Fitting a minibinder to a SUKH-4 family immunity protein

A surface that mixes greasy side chains with charged ones poses a double problem: a binder must cover the nonpolar parts without stranding polar groups away from water. The site on this target, a SUKH-4 family immunity protein from Streptomycetaceae, posed that problem for a 70-residue helical minibinder. All structures and binding outcomes here were predicted by computer, and none was measured.

Target sequence: MFRFEQRAVARQGVPEQVAQVLMWVGLPREFAPFFWAQAQEGRPIPTLAELAAERGLPPGPDFGGYLVLGNDYGRQLCVQYGTAAVVAVDVENPAEPPRFVNSGVPEFAACLAALARMWHLRHGLNPEQAGRWTTDFQAQLLAVDPAAVHTPESWWAVLVEQLWDGLL

Starting binder: MSRELSDDEKNYFGYQLLYRYAKRKGKSSKREYFGSRETLRKIAARAFELYDEDGMSKDRAVEIAREEFQ

This is the structural model for those sequences.
């Protein structure tokens, strides 16, 4: 578990509350396949606009207001400055709306921690055991952040759907 | 991206590719577009291989994988 360093979040335009949360909340550096944290390497963490530019991709209209926390291989997981919500954005398809993840970084960290505590127990379960495991995990998501599972398109809701389908 | 991926990683990434593709085609159900759960799983794993190993675009990888399975 790590926290973002002050110099990594010390950049123009970052709301004070967002910067403070990133320095106090612990995130996993890597929790495959769900999350890889944004590397710091002595640099401020990028906005989504800066990340898109580094990859030679056109930025979406709102990319300057997203701070990149990390990725799930297909999307960048960002905190949105105006709402403090965590959203997942496909930088290769900037016209697609961001996918809601969590109401805030503390909720995202708590949901990831809940999954991490339960994940190694997932392997080898029969269908009945897998159903109970998934029910218990959904209950923890709901208890931490009801918004995370409110719509079927949210990041957590799609992950839960994959668990129910037996694809995880 | 140089390390060998686990089955869980392949399944997660593959499922995300199929979900994205179905939404772009205006389908609300993966089963409606990709078939049974067993077929969907095979398509997901194959689409991921095509995307990650062969360097295909996300949409192209899903199209090819879908064509390989009925």
């Amino acid at each position: 578990m790590f926290r973002f360093e002050q110099r990594a979040v010390a950049r123009q335009g970052v709301p004070e509350q967002v910067a403070q949360v990133l320095m106090w909340v612990g995130l996993p550096r890597e929790f495959a396949p769900f999350f890889w944290a944004q590397a710091q390497e002595g640099r401020p963490i990028p906005t989504l606009a800066e990340l898109a530019a580094e990859r030679g991709l056109p930025p979406g209209p709102d990319f300057g207001g997203y701070l990149v926390l990390g990725n799930d291989y297909g999307r960048q997981l960002c905190v949105q400055y105006g709402t403090a919500a965590v959203v997942a954005v496909d930088v290769e398809n900037p016209a697609e709306p961001p996918r809601f993840v969590n109401s805030g970084v503390p909720e995202f960290a708590a949901c990831l921690a809940a999954l991490a505590r339960m994940w190694h127990l997932r392997h080898g379960l029969n269908p009945e055991q897998a159903g109970r495991w998934t029910t218990d995990f959904q209950a923890q998501l709901l208890a931490v952040d009801p918004a995370a599972v409110h719509t079927p398109e949210s990041w957590w809701a799609v992950l839960v759907e994959q668990l129910w389908d037996g694809l995880l | 991206m140089s390390r060998e991926l686990s089955d869980d990683e392949k399944n997660y990434f593959g499922y995300q590719l199929l979900y994205r593709y179905a939404k772009r085609k205006g389908k609300s159900s993966k089963r409606e577009y990709f078939g049974s759960r067993e077929t969907l799983r095979k398509i997901a794993a194959r689409a991921f291989e095509l995307y990650d190993e062969d360097g295909m675009s996300k949409d192209r990888a899903v199209e090819i994988a879908r064509e390989e399975f009925q």

Each design was compared with the parent sequence, meaning the best one found up to that point. The model could not place the starting binder on the target with confidence.

The first design changed D to E at position 8, in the binder's first helix, and ranked about the same, so the parent sequence stayed. The mutation lengthened the side chain while keeping its charge, and neither version docked reliably.

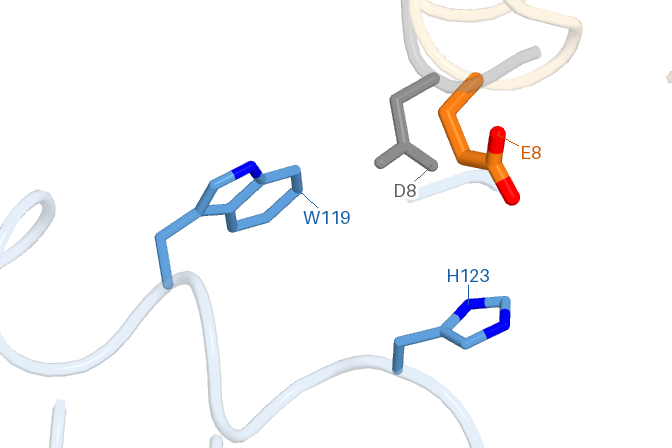
D to E at position 8, with the old side chain gray, the new one orange, and target W119 and H123 blue. Here and below, any dashes link polar atoms that lie close in one sampled model; the discussion ignores those that don't recur across predictions.

Changing N to I at position 11 and F to S at position 13 ranked worse. The first helix gained a branched hydrocarbon and lost an aromatic ring, but there were no trustworthy contacts to explain the result.

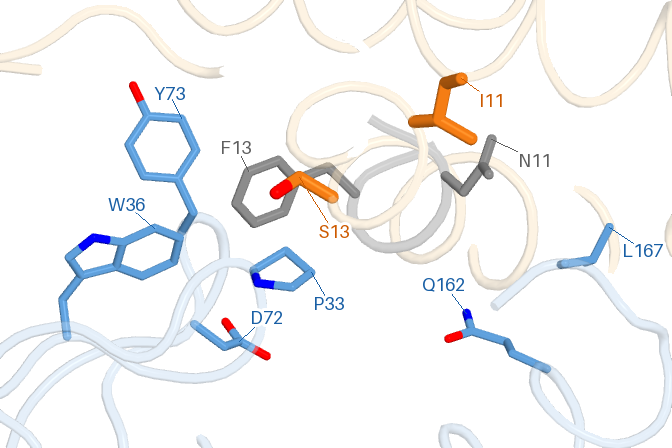
N to I at position 11 and F to S at position 13, with target P33, Y73 and L167.

In the third helix, R to K at position 37 was predicted to be tolerated, with no gain, and was not kept. The positive charge remained, as did the uncertain placement.

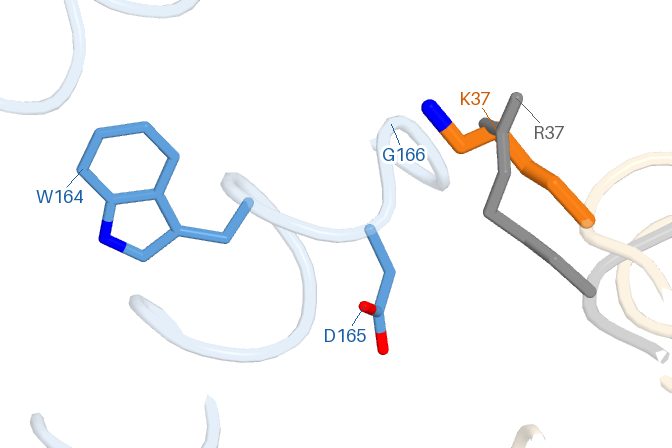
R to K at position 37, with target W164, D165 and G166.

F to D at position 13 with Q to N at position 16 gave a poorer predicted binder. An acid replaced a ring and an amide was shortened, both in the first helix of a binder that still had no settled orientation.

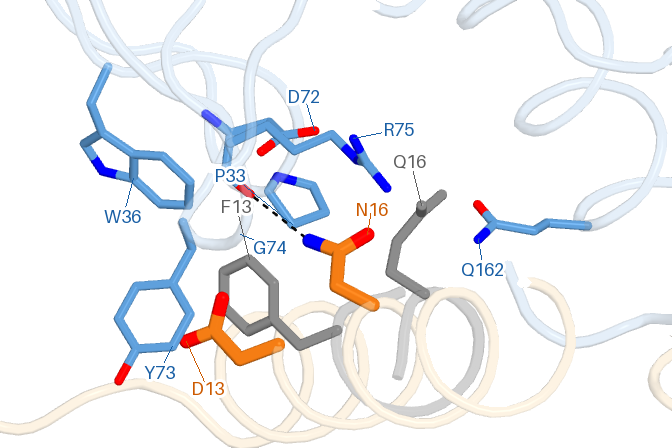
F to D at position 13 and Q to N at position 16, with target Y73 and Q162.

Q to L at position 16 and K to E at position 30 were together predicted to be damaging. One removed a hydrogen-bonding group and the other reversed a charge in the second helix; their effects could not be separated.

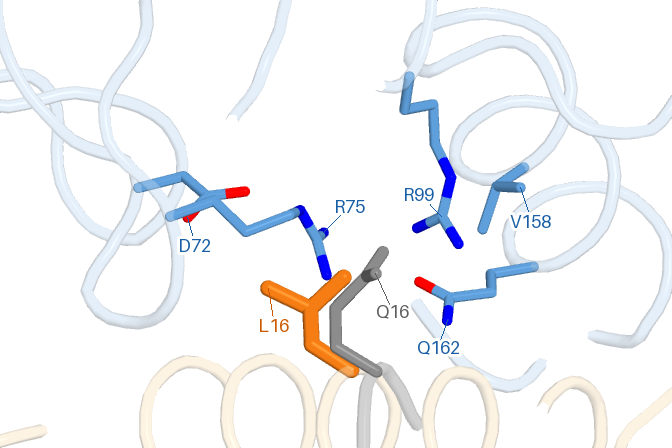
Q to L at position 16, with target R75, V158 and Q162.

With M to L at position 1 and F to L at position 13, the design was less likely to bind, by the model. Both the chain's tip and the helical position stayed nonpolar, and no dependable structure showed what was lost.

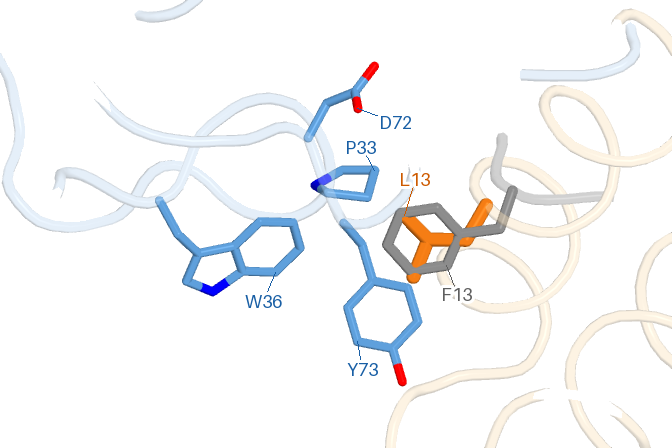
F to L at position 13, with target P33, W36 and Y73.

Pairing Q to I at position 16 with R to Q at position 20 ranked worse. The first helix became less polar and shed a positive charge, but its contacts remained unresolved.

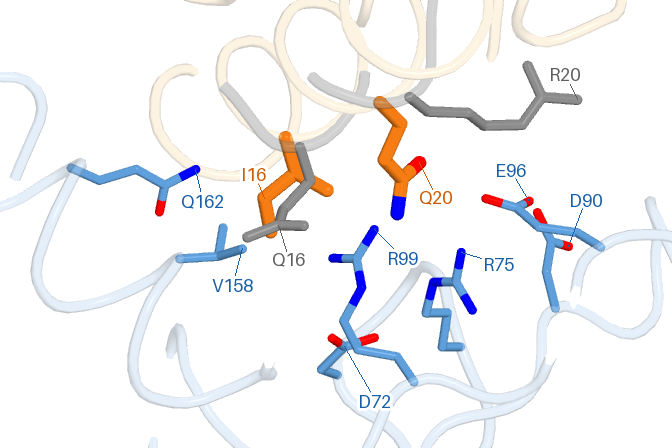
Q to I at position 16 and R to Q at position 20, with target R75, E96 and Q162.

Y to L at position 15 with D to Q at position 52 ranked better and became the parent sequence. The binder now took up a defined position. Its L15 lay against target Q162, L167 and L168, while its Q52, in the third helix, hydrogen-bonded to target Y73. Leucine may have fitted beside the two target leucines more easily than the bulkier tyrosine, although either mutation could have supplied the gain.

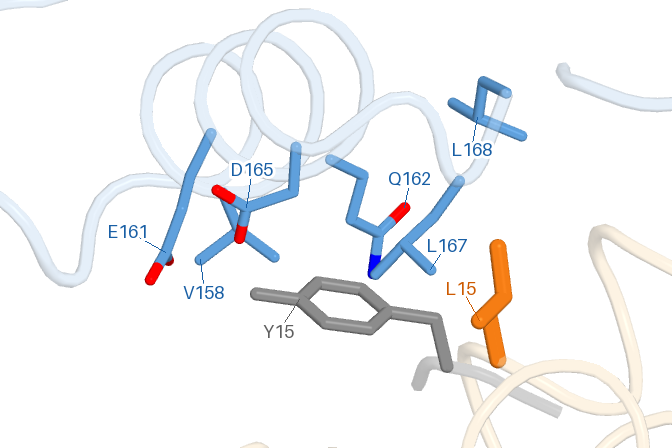
Y to L at position 15, with target Q162, L167 and L168.

After D to E at position 8 and R to M at position 31, the modelled interface improved, and both mutations were carried forward. Binder D8 had only grazed target P33, whereas the longer E8 rested on it and hydrogen-bonded to target W119. In the second helix, M31 lay against target D165, with which R31 had formed a salt bridge. Other contacts came and went, with binder R24 gaining a salt bridge to target E96. The position 8 mutation had been neutral alone, but in a binder with no settled placement, so credit here remained uncertain.

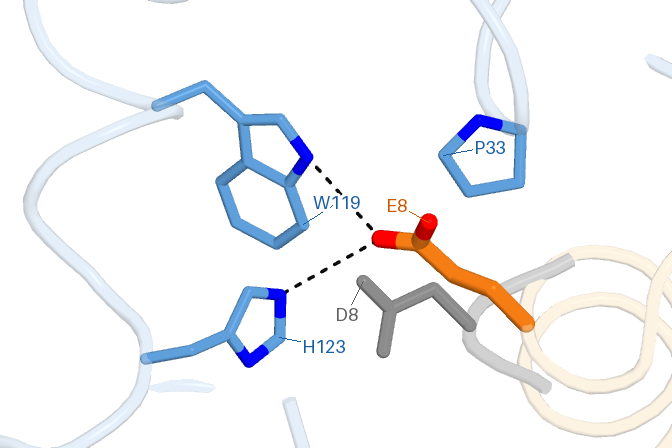
D to E at position 8, with target P33, W119 and H123.

On its own, F to L at position 13 ranked far worse. Binder F13 had covered target Y73 and G74, while leucine touched P33 and Y73. Further along the helix, binder Y19 lost its hydrogen bond to target D165 and its contact with L167. The flat ring probably helped seat the whole helix.

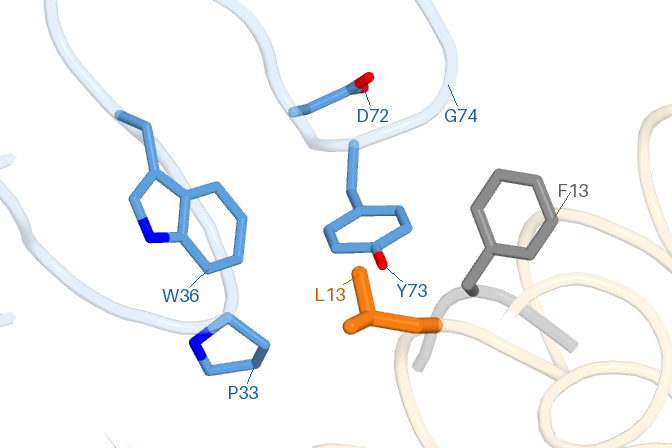
F to L at position 13, with target P33, Y73 and G74.

L to N at position 15 was predicted to be severely damaging. Leucine had nestled against target Q162, L167 and L168, and with asparagine the model could no longer place the binder. Because the two side chains are similar in size, the likely cause was polarity: an amide gives up water and gets little back from leucine side chains.

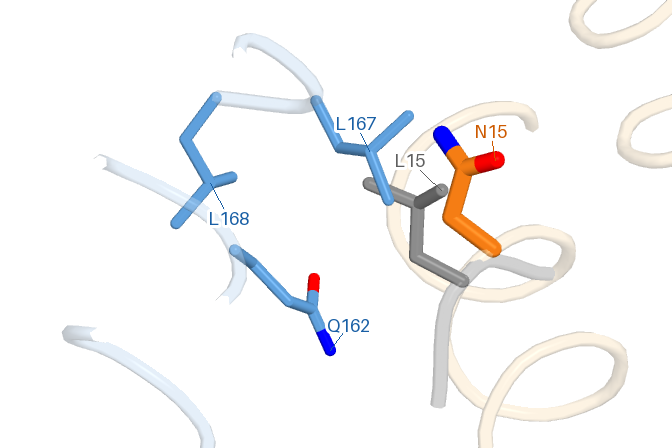
L to N at position 15, with target Q162, L167 and L168.

R to Y at position 41, in the third helix, made a much poorer predicted binder. Arginine had hydrogen-bonded to the backbone of target G166 while lying on L167. Tyrosine still touched L167 but bonded to that residue's backbone instead, and binder L15 lost contact with target L168. A rigid ring may have disturbed packing that the flexible arginine allowed.

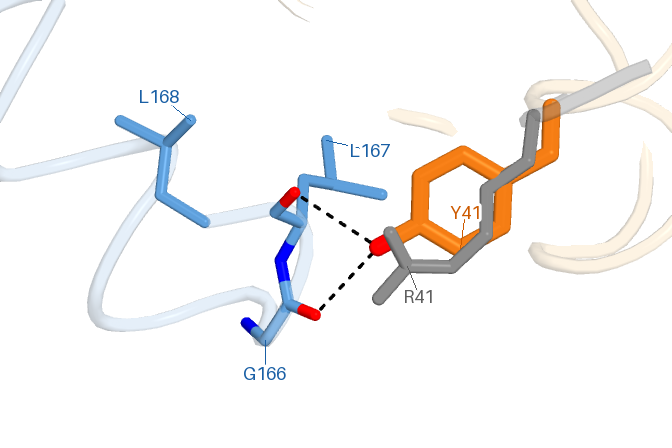
R to Y at position 41, with target G166, L167 and L168.

With E to Q at position 8 and Y to F at position 51, the modelled interface deteriorated sharply. Binder Q8 lost the contact with target P33 and the hydrogen bond to W119, which it merely brushed. Lacking a hydroxyl, binder F51 could not hydrogen-bond to target E92 and only skimmed Y73. The salt bridge from binder R20 to target E96 also disappeared. Each modest mutation thus removed a polar link, and either might have mattered more.

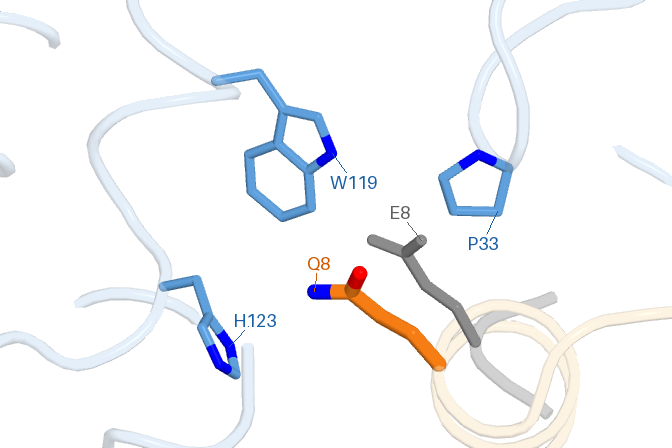
E to Q at position 8, with target P33, W119 and H123.

Y to L at position 12 with F to W at position 13 ranked far worse. Binder Y12 had spanned target P33, F34 and L168, but leucine reached only P33. Tryptophan spread over target A32, P33, F34, D72 and Y73, yet the binder shifted and its E8 and E9 came off P33. Wider contact at one position apparently did not make up for the changes around it.

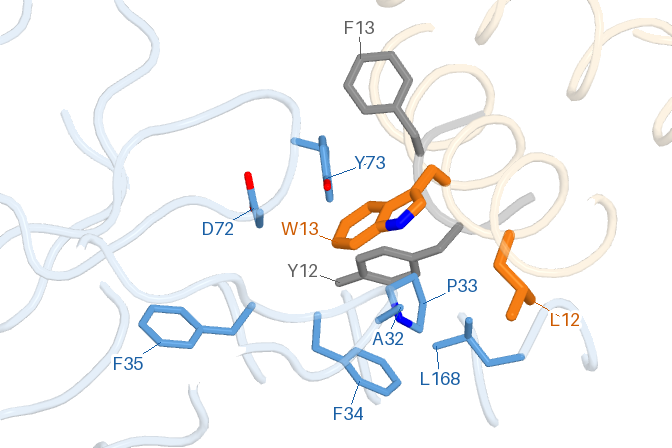
Y to L at position 12 and F to W at position 13, with target P33, F34, Y73 and L168.

R to A at position 3 plus F to L at position 13 left the design far less likely to bind, by the model. Binder R3, in the opening loop, had leaned on target W36, and F13 on target Y73 and G74; now no reliable complex emerged. The position 13 mutation had been very costly alone, so this said little about R3.

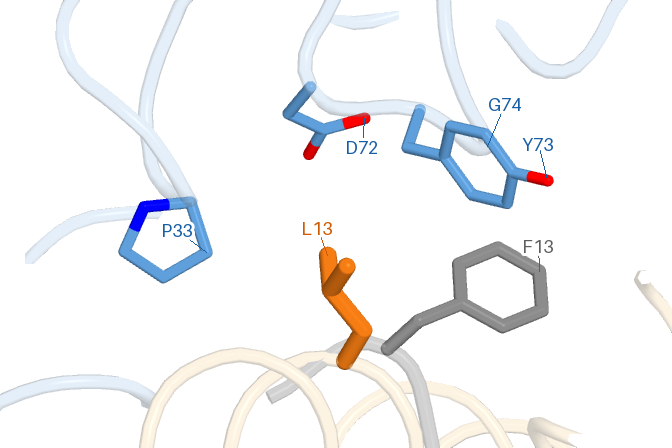
F to L at position 13, with target P33, D72, Y73 and G74.

Y to F at position 19 and R to I at position 41 produced a poorer predicted binder. Binder Y19 had touched target V158, E161, Q162 and L167 and hydrogen-bonded to D165, while phenylalanine kept only V158. Isoleucine stayed on target L167 but could not bond to the G166 backbone. A new salt bridge from binder K30 to target D165 seemingly did not offset these losses.

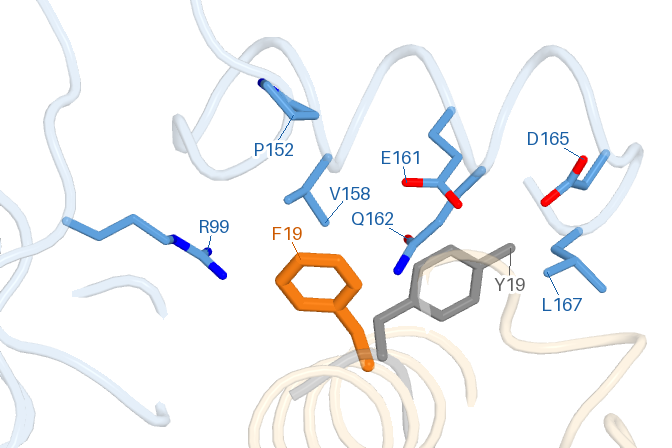
Y to F at position 19, with target V158, D165 and L167.

R to Y at position 20, in the first helix, ranked far better and was kept. Arginine had formed salt bridges with target D90 and E96, but sat close to the like charge of target R75. Tyrosine instead lay against target R75, R99 and V158. A neutral ring can rest on arginine side chains without repulsion, which plausibly outweighed the lost salt bridges. Binder Q16 also gained a hydrogen bond to target Q162, though that bond had appeared in several poorer designs too.

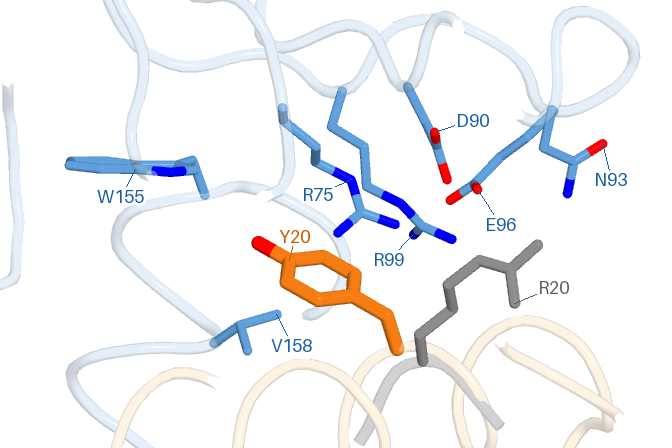
R to Y at position 20, with target R75, D90, E96, R99 and V158.

That design was the best overall and ranked far better than the start. It carried D to E at position 8, Y to L at position 15, R to Y at position 20, R to M at position 31 and D to Q at position 52.

Final binder: MSRELSDEEKNYFGLQLLYYYAKRKGKSSKMEYFGSRETLRKIAARAFELYQEDGMSKDRAVEIAREEFQ

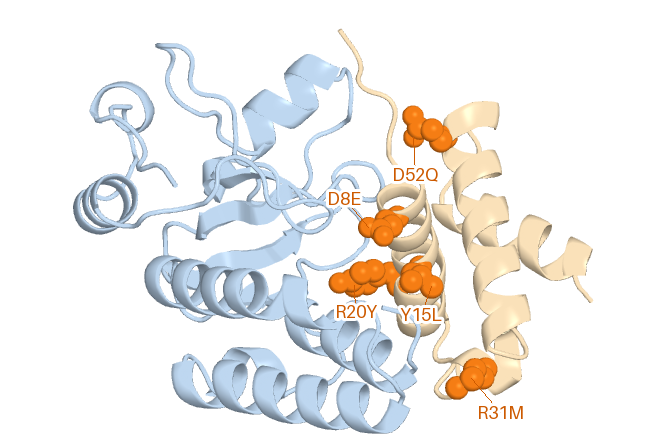
The final complex, with the target pale blue, the binder pale orange and the mutated side chains as orange spheres.

The predictions favored a binder whose first helix carried the interface: Y12 on target P33, F34 and L168; F13 on target W36 and Y73; a compact nonpolar L15 on target L167; Y19 reaching target D165 with its hydroxyl; and a neutral aromatic Y20 beside target R75 and R99. From the third helix, they favored hydrogen bonds from R41 to the target's G166 and L167 backbone and from Y51 to target E92. Single mutations supported the choices at binder positions 13, 15, 20 and 41, while the others rested on paired changes. Binder E8, M31 and Q52 were retained but were not among the final design's main contacts.

On the binder, the predictions disfavored losing the ring at position 13, a polar amide at 15, a positive charge at 20 and a rigid ring at 41. Less certainly, they also argued against shrinking Y12, enlarging F13 or stripping the hydroxyls from Y19 and Y51.